Mutational analysis of an antibody Fv directed at a plasmid mobilization protein

The starting design was an antibody Fv that lay across a helical surface of a plasmid mobilization protein from Actinomycetes. All structures, and all gains, losses and ties in binding, were estimated by computation rather than measured.

Target sequence: MSVRLGDDEIAELRSAAELAGLRLSGYIAEAALAAARNTRPPMHDPLRDCLMEVLSAETQLRRVGGNLNQAVAALHATGTAPAWLEHALGATMRVVARVDETIDALGRHIDRADRRRQRDRRPPST

Starting design: VH: QVQLVESGGGLIQPGGSLRLSCAVSGFEVDEARMTWVRQAPGKGLEWVSVIHQSRRIFYADSVVGRFTISRDNSKNTLYLQMNSLRAEDTAVYYCASHDPGKPLIYGFAYWGQGTLVTVSS VL: DIQMTQSPSTLSASVGDRVTITCRASQSVYDFLAWYQQKPGKAPKLLIYDAKKLQSGVPSRFSGSGSGTEFTLTISSLQPDDFATYYCQQSLGGYPWTFGQGTKVDIK

Computed backbone of the complex, before any changes:
Amino acid sequence: MSVRLGDDEIAELRSAAELAGLRLSGYIAEAALAAARNTRPPMHDPLRDCLMEVLSAETQLRRVGGNLNQAVAALHATGTAPAWLEHALGATMRVVARVDETIDALGRHIDRADRRRQRDRRPPST
Amino acid sequence: QVQLVESGGGLIQPGGSLRLSCAVSGFEVDEARMTWVRQAPGKGLEWVSVIHQSRRIFYADSVVGRFTISRDNSKNTLYLQMNSLRAEDTAVYYCASHDPGKPLIYGFAYWGQGTLVTVSS
Amino acid sequence: DIQMTQSPSTLSASVGDRVTITCRASQSVYDFLAWYQQKPGKAPKLLIYDAKKLQSGVPSRFSGSGSGTEFTLTISSLQPDDFATYYCQQSLGGYPWTFGQGTKVDIK
Repeated sequence: MSVRLGDDEIAELRSAAELAGLRLSGYIAEAALAAARNTRPPMHDPLRDCLMEVLSAETQLRRVGGNLNQAVAALHATGTAPAWLEHALGATMRVVARVDETIDALGRHIDRADRRRQRDRRPPST
Repeated sequence: QVQLVESGGGLIQPGGSLRLSCAVSGFEVDEARMTWVRQAPGKGLEWVSVIHQSRRIFYADSVVGRFTISRDNSKNTLYLQMNSLRAEDTAVYYCASHDPGKPLIYGFAYWGQGTLVTVSS
Repeated sequence: DIQMTQSPSTLSASVGDRVTITCRASQSVYDFLAWYQQKPGKAPKLLIYDAKKLQSGVPSRFSGSGSGTEFTLTISSLQPDDFATYYCQQSLGGYPWTFGQGTKVDIK
């Protein structure tokens, strides 16, 4: 099966497919099916990408905190751990807690928006 | 006024399944990290599982692969599906959460009354 | 996993006594520590959060101290309502969050 498209139409569809993370032919098939089903075409969700990046940063911060905690334990074994270092690590872990709550707030917002879209696309019975 | 009410406990044979429910009132179930904590008879408290507001989910090693935490926002209810139950799963199961109005305070400010699960042959 | 160890496991005390319960963490939990009171057949009740902060509605005779790996719950003048089991719990970001084994406070 083939369709004929102009160069500008192909460029628009190629850009949309790239944003949705699909090959051109896959995007066209999914978008046509979405139109036939009266549903949304494939879309990139930048809020989910943002959430995933923030979650990755939180994971790295937790690893840094764990590594520093081990370093402080080693310093205590030699009797040389300064009190300001313990305080600074505690403050860092409070920043991690604030990032974690931000992730939960954003994720809850995304989850509520997804449920709203799912409900709005559901056809009525009969 | 916040209330957490567990139900679904009972007597079950090893290998059986139960689903626990926690009805939430006073806040929306997706506003807080909703947690299951259990206590074997005469023993201490053990953290079991949590579902975050973002739907991130974590399990204790002792239950991973057998238990599934979930929630239904339309019913404002937290669930724990327990499969492949063992004698060591015998406990009172509590639903717990922090105060959703104070999200940086992690202490469990709200607890249900608990529901008893007994796994015996 | 972070292990929490309470001492003593049990203690006997009289009304009016000063009671001290200790909780030790296997690694620093900074100030991410809570204390709970539990009476037989009841759910735990939050007393102290963030190591030292008193939960709303909790009597001022309860106090928390410490940070890092060693923490103390103190009841300045024990009342009849205070005979219960007490648990510490760490909530440092990563799971599992873990509880101490408990300290039972009995009437002398």

Residues are numbered sequentially along each chain, and HC and LC denote the binder's heavy and light chains. The HC covered a highly charged patch. In CDR-H2, HC R56 formed salt bridges with target E58, D100 and D104, HC H52 and S54 hydrogen-bonded to target D104, and HC R55 paired with target D111. HC D30 paired with target R112 and R115, while CDR-H3 rested on target A97, R98 and E101. LC Y30, F32 and L92 gathered around target M93, and LC D31 and D50 both paired with target R94. This design was the first reference, the best design so far against which a candidate was judged.

Relative to the reference, HC R56→S + LC F32→V made the predicted interaction much weaker. The candidate could not be placed reliably on the target. Serine presumably could not replace arginine's salt bridges to the acidic cluster, and valine offered target M93 and R94 less surface than the aromatic ring had.

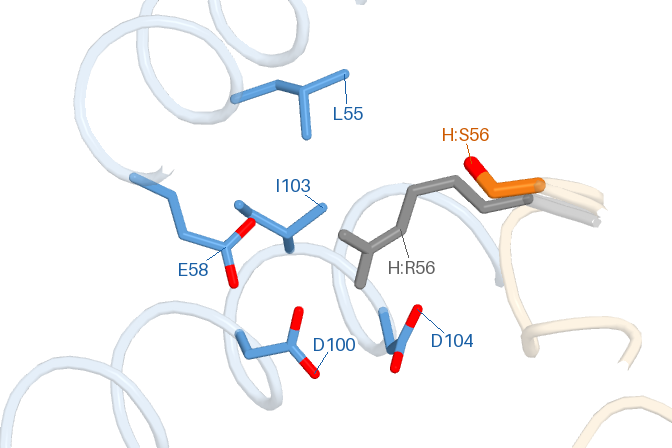
HC R56→S is laid onto the reference pose near target E58, D100 and D104, with the old side chain gray, the new one orange and target residues blue. Throughout, dashed lines are the polar contacts of just the one model drawn; the text follows the consensus of the predictions, so the two can differ.

After LC Y30→K + LC G93→V, the computed affinity was far lower. No dependable binding mode emerged. The tyrosine had covered target L89, G90 and M93, a nonpolar patch probably ill suited to lysine's charge. The glycine had only grazed target R62, although a branched valine may have strained CDR-L3.

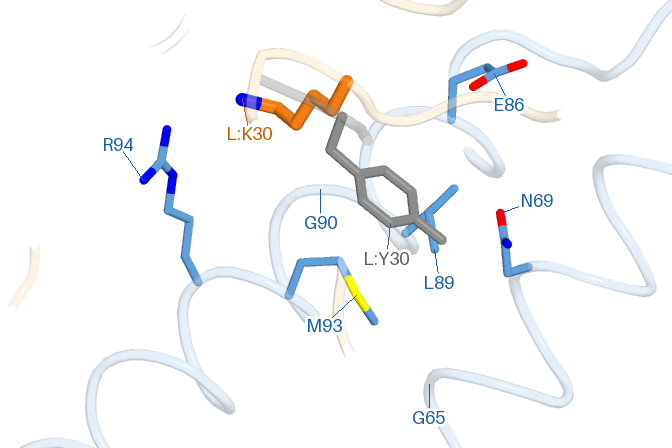
LC Y30→K is shown beside target L89, G90 and M93.

Once HC E28→F + HC E31→D was introduced, the binder was predicted to grip more loosely than the reference. HC residue 28 stayed at the fringe of target R112, whereas HC D31 turned a marginal contact into salt bridges with target R108 and R112. Elsewhere, HC D30 lost its bridge to target R115 and HC P103 its packing on target E101, which may have outweighed the gains.

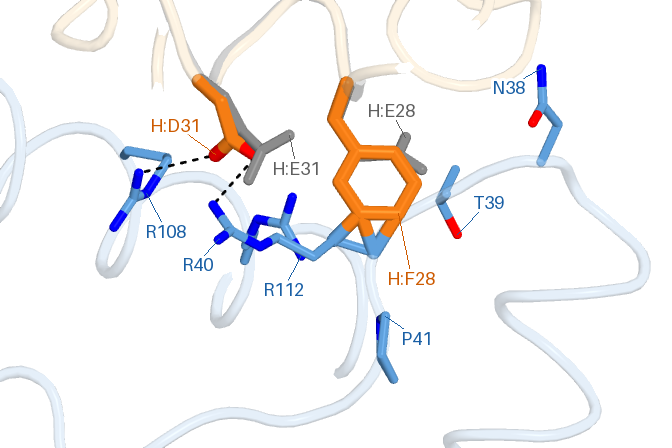
HC E28→F + HC E31→D is shown near target R108 and R112, with the reference laid onto the new pose.

Compared with the reference, HC S54→R + LC D31→Y weakened the modelled interaction. The arginine replaced serine's hydrogen bond to target D104 with a salt bridge, but neighbouring HC R55 stopped packing against target D111. The tyrosine gave up the bridge to target R94 for a hydrogen bond to the backbone of target G90. Small polar residues may have fitted these sites better.

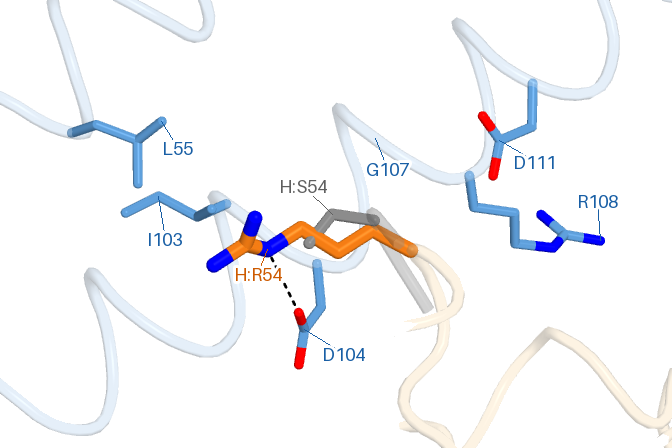
HC S54→R is shown with target I103, D104 and G107.

Following HC P103→G + LC F32→L, the predicted affinity fell sharply. The complex had no trustworthy geometry. Glycine removed the ring that had lain against target E101 and may have loosened CDR-H3, while leucine lacked the flat face that phenylalanine had presented to target M93 and R94.

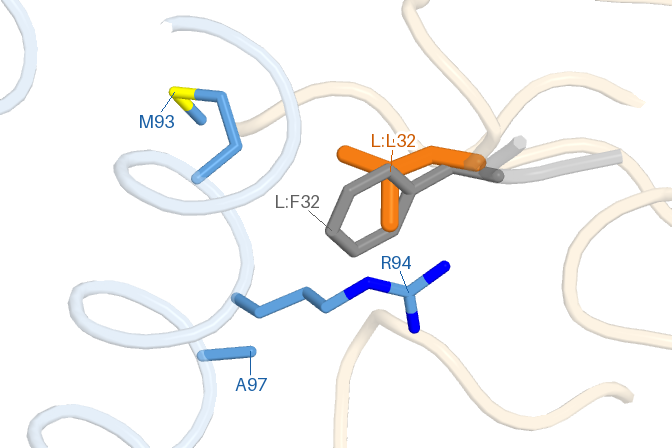
LC F32→L is shown with target M93, R94 and A97.

With HC P103→R + LC G93→A in place, the binder was expected to hold about as tightly as the reference. The arginine kept the packing on target E101 and added a salt bridge, but its approach to the like-charged target R98 possibly cancelled the benefit. The alanine merely brushed target M93 and V96. Neither mutation was retained.

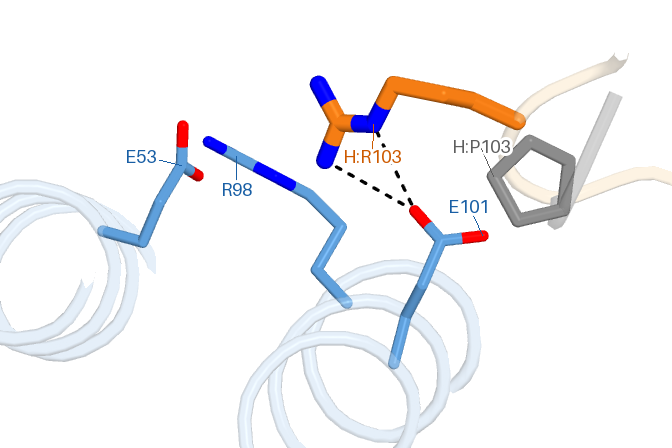
HC P103→R is shown near target R98 and E101, with the reference laid onto the new pose.

Against the reference, HC Y106→D + LC F32→D greatly weakened the computed interaction. No reliable pose was found. Both mutations put a short carboxylate where an aromatic ring had packed, against target A97 in the first case and target M93 and R94 in the second. Burying those charges was probably costly.

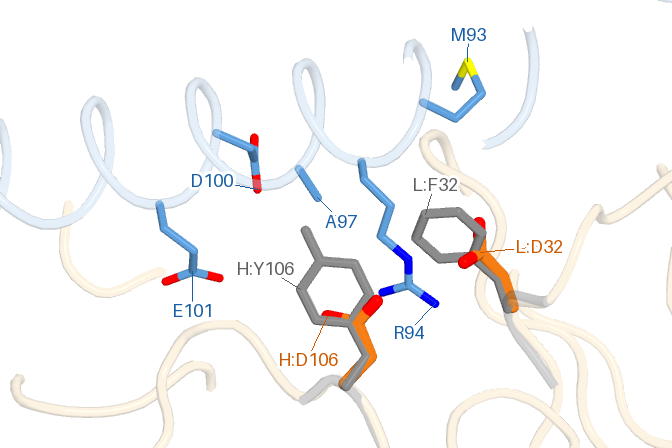
HC Y106→D + LC F32→D is laid onto the reference pose near target M93, R94 and A97.

After HC H52→Y + LC F32→L, the expected affinity was much lower. The binder's placement was again uncertain. The larger tyrosine may have disrupted histidine's hydrogen bond to target D104, and the aromatic contact with target M93 was removed once more.

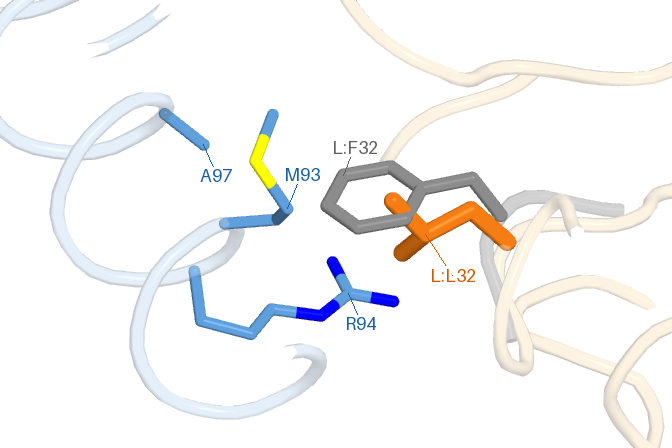
LC F32→L is superimposed on the reference pose beside target M93, R94 and A97.

Once HC R33→V + LC F32→Y was made, the modelled grip was far looser. No convincing complex formed. HC R33 had made little direct contact, but its charge may have complemented nearby target D100, E101 and D104. Tyrosine preserved the ring, although its hydroxyl may have lacked room beside target M93 and R94.

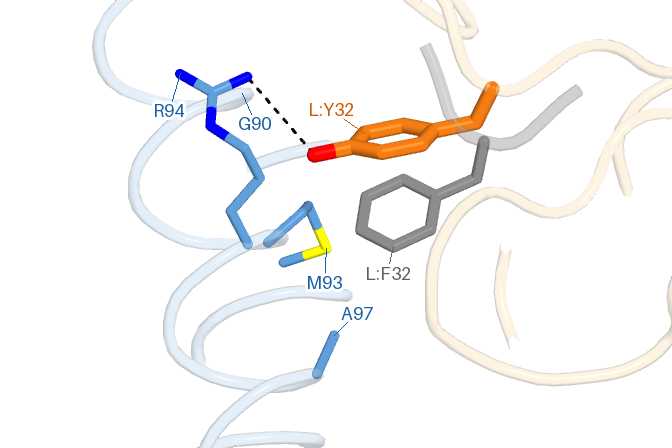
LC F32→Y is shown among target G90, M93, R94 and A97.

Relative to the reference, LC S28→G + LC F32→K made the predicted interaction weaker. The glycine gained a backbone hydrogen bond to target N69, but the lysine found no stable partner in place of phenylalanine's packing. LC D31 and D50 both lost their bridges to target R94, perhaps because the new positive charge competed with it.

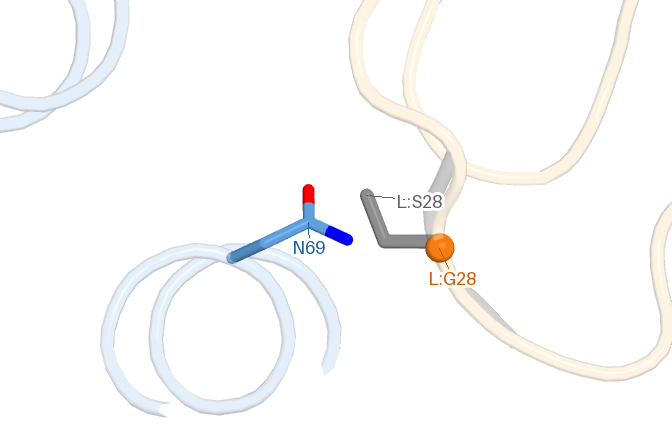
LC S28→G is shown beside target N69, with the reference laid onto the new pose.

After LC Q27→N + LC Y30→I, the computed affinity was higher. Isoleucine covered target L89, G90 and M93 as tyrosine had, suggesting that a compact aliphatic group suited this nonpolar patch. The asparagine only skimmed target N69 and A73. HC R56 and L104 gained packing on target I103 and A97, respectively, although LC D50 lost its salt bridge. This candidate became the reference.

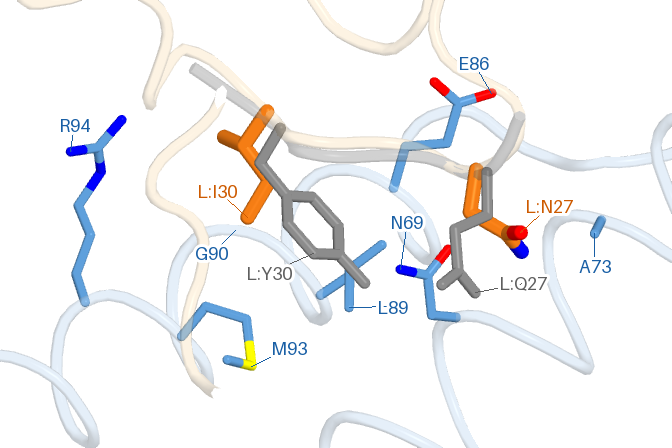
LC Q27→N + LC Y30→I is shown with target N69, A73, L89, G90 and M93.

With HC R55→Y + LC D31→T added, the binder was predicted to hold more loosely than the new reference. Tyrosine scarcely reached target D111, and threonine offered target R94 only a hydrogen bond. Each neutral residue had replaced a salt-bridging one, the likely cause of the decline, and both were discarded.

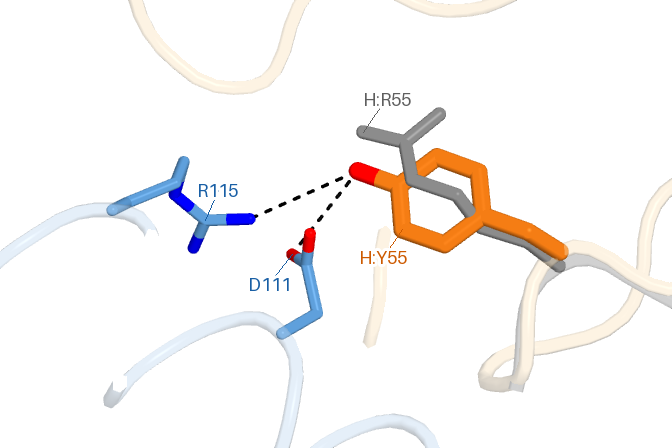
HC R55→Y is shown near target D111 and R115.

Compared with the reference, HC Q53→P + LC G94→W strengthened the modelled interaction. Where glycine had hardly met the target, tryptophan lay across target G65, G66 and M93, plausibly because glycines leave a helix surface open to a broad ring. Proline kept glutamine's packing on target D104 and R108, and adjacent HC S54 gained a backbone hydrogen bond to target D104. Although HC R33 and R71 lost salt bridges, both mutations were carried forward.

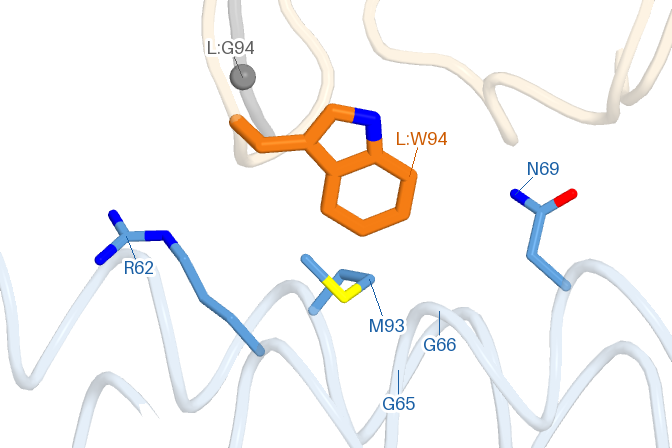
LC G94→W is shown against target R62, G65, G66, N69 and M93.

Following HC Y106→H + LC L92→V, the predicted affinity rose. The histidine touched target A97 only lightly, as the tyrosine by then did, and valine made less contact with target M93 than leucine had. LC W94 gained packing on target R62, but the contacts did not clearly explain the improvement. Both mutations were kept.

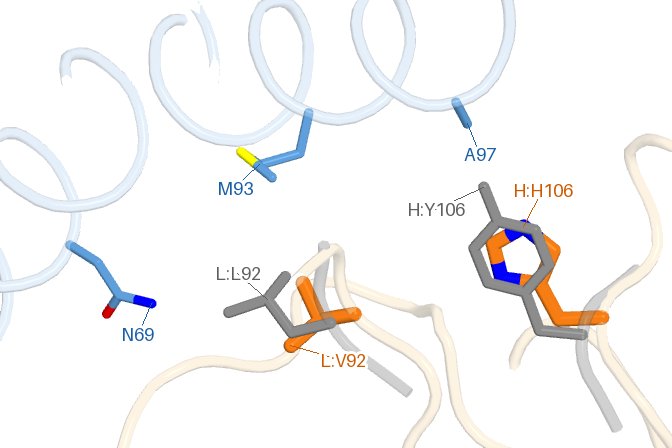
HC Y106→H + LC L92→V is shown near target N69, M93 and A97.

The best design therefore carried HC Q53→P + HC Y106→H + LC Q27→N + LC Y30→I + LC L92→V + LC G94→W, and was predicted to bind far better than the starting design.

Final design: VH: QVQLVESGGGLIQPGGSLRLSCAVSGFEVDEARMTWVRQAPGKGLEWVSVIHPSRRIFYADSVVGRFTISRDNSKNTLYLQMNSLRAEDTAVYYCASHDPGKPLIHGFAYWGQGTLVTVSS VL: DIQMTQSPSTLSASVGDRVTITCRASNSVIDFLAWYQQKPGKAPKLLIYDAKKLQSGVPSRFSGSGSGTEFTLTISSLQPDDFATYYCQQSVGWYPWTFGQGTKVDIK

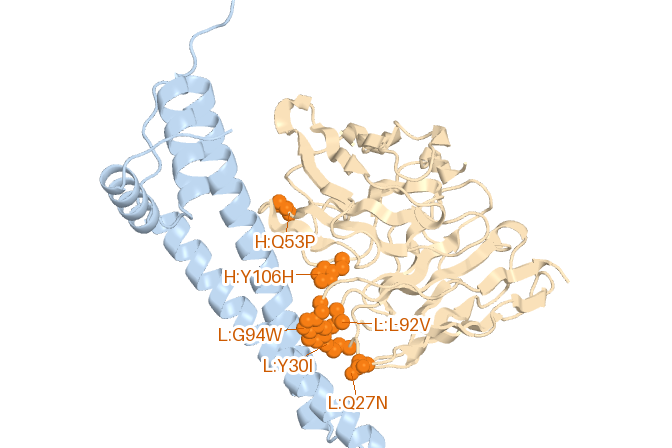
The final complex is shown with the target pale blue, the binder pale orange and side chains that differ from the start as orange spheres.

Because mutations came in pairs, preferences at single positions remained inferences. On the charged patch, the predictions favored arginines at HC 55 and 56 facing target carboxylates, an acid at HC 30 facing target R108 and R112, and compact hydrogen-bonding residues at HC 52 and 54, flanking a proline, against target D104. Around target M93, they favored an aliphatic residue at LC 30, phenylalanine at LC 32 and a large aromatic ring at LC 94, with aspartate at LC 31 to meet target R94. Every candidate that replaced LC F32 fared worse, even with conservative substitutions. The predictions also argued against placing charges on the nonpolar patch, neutralizing the CDR-H2 arginines, and adding salt bridges at the expense of neighbouring contacts.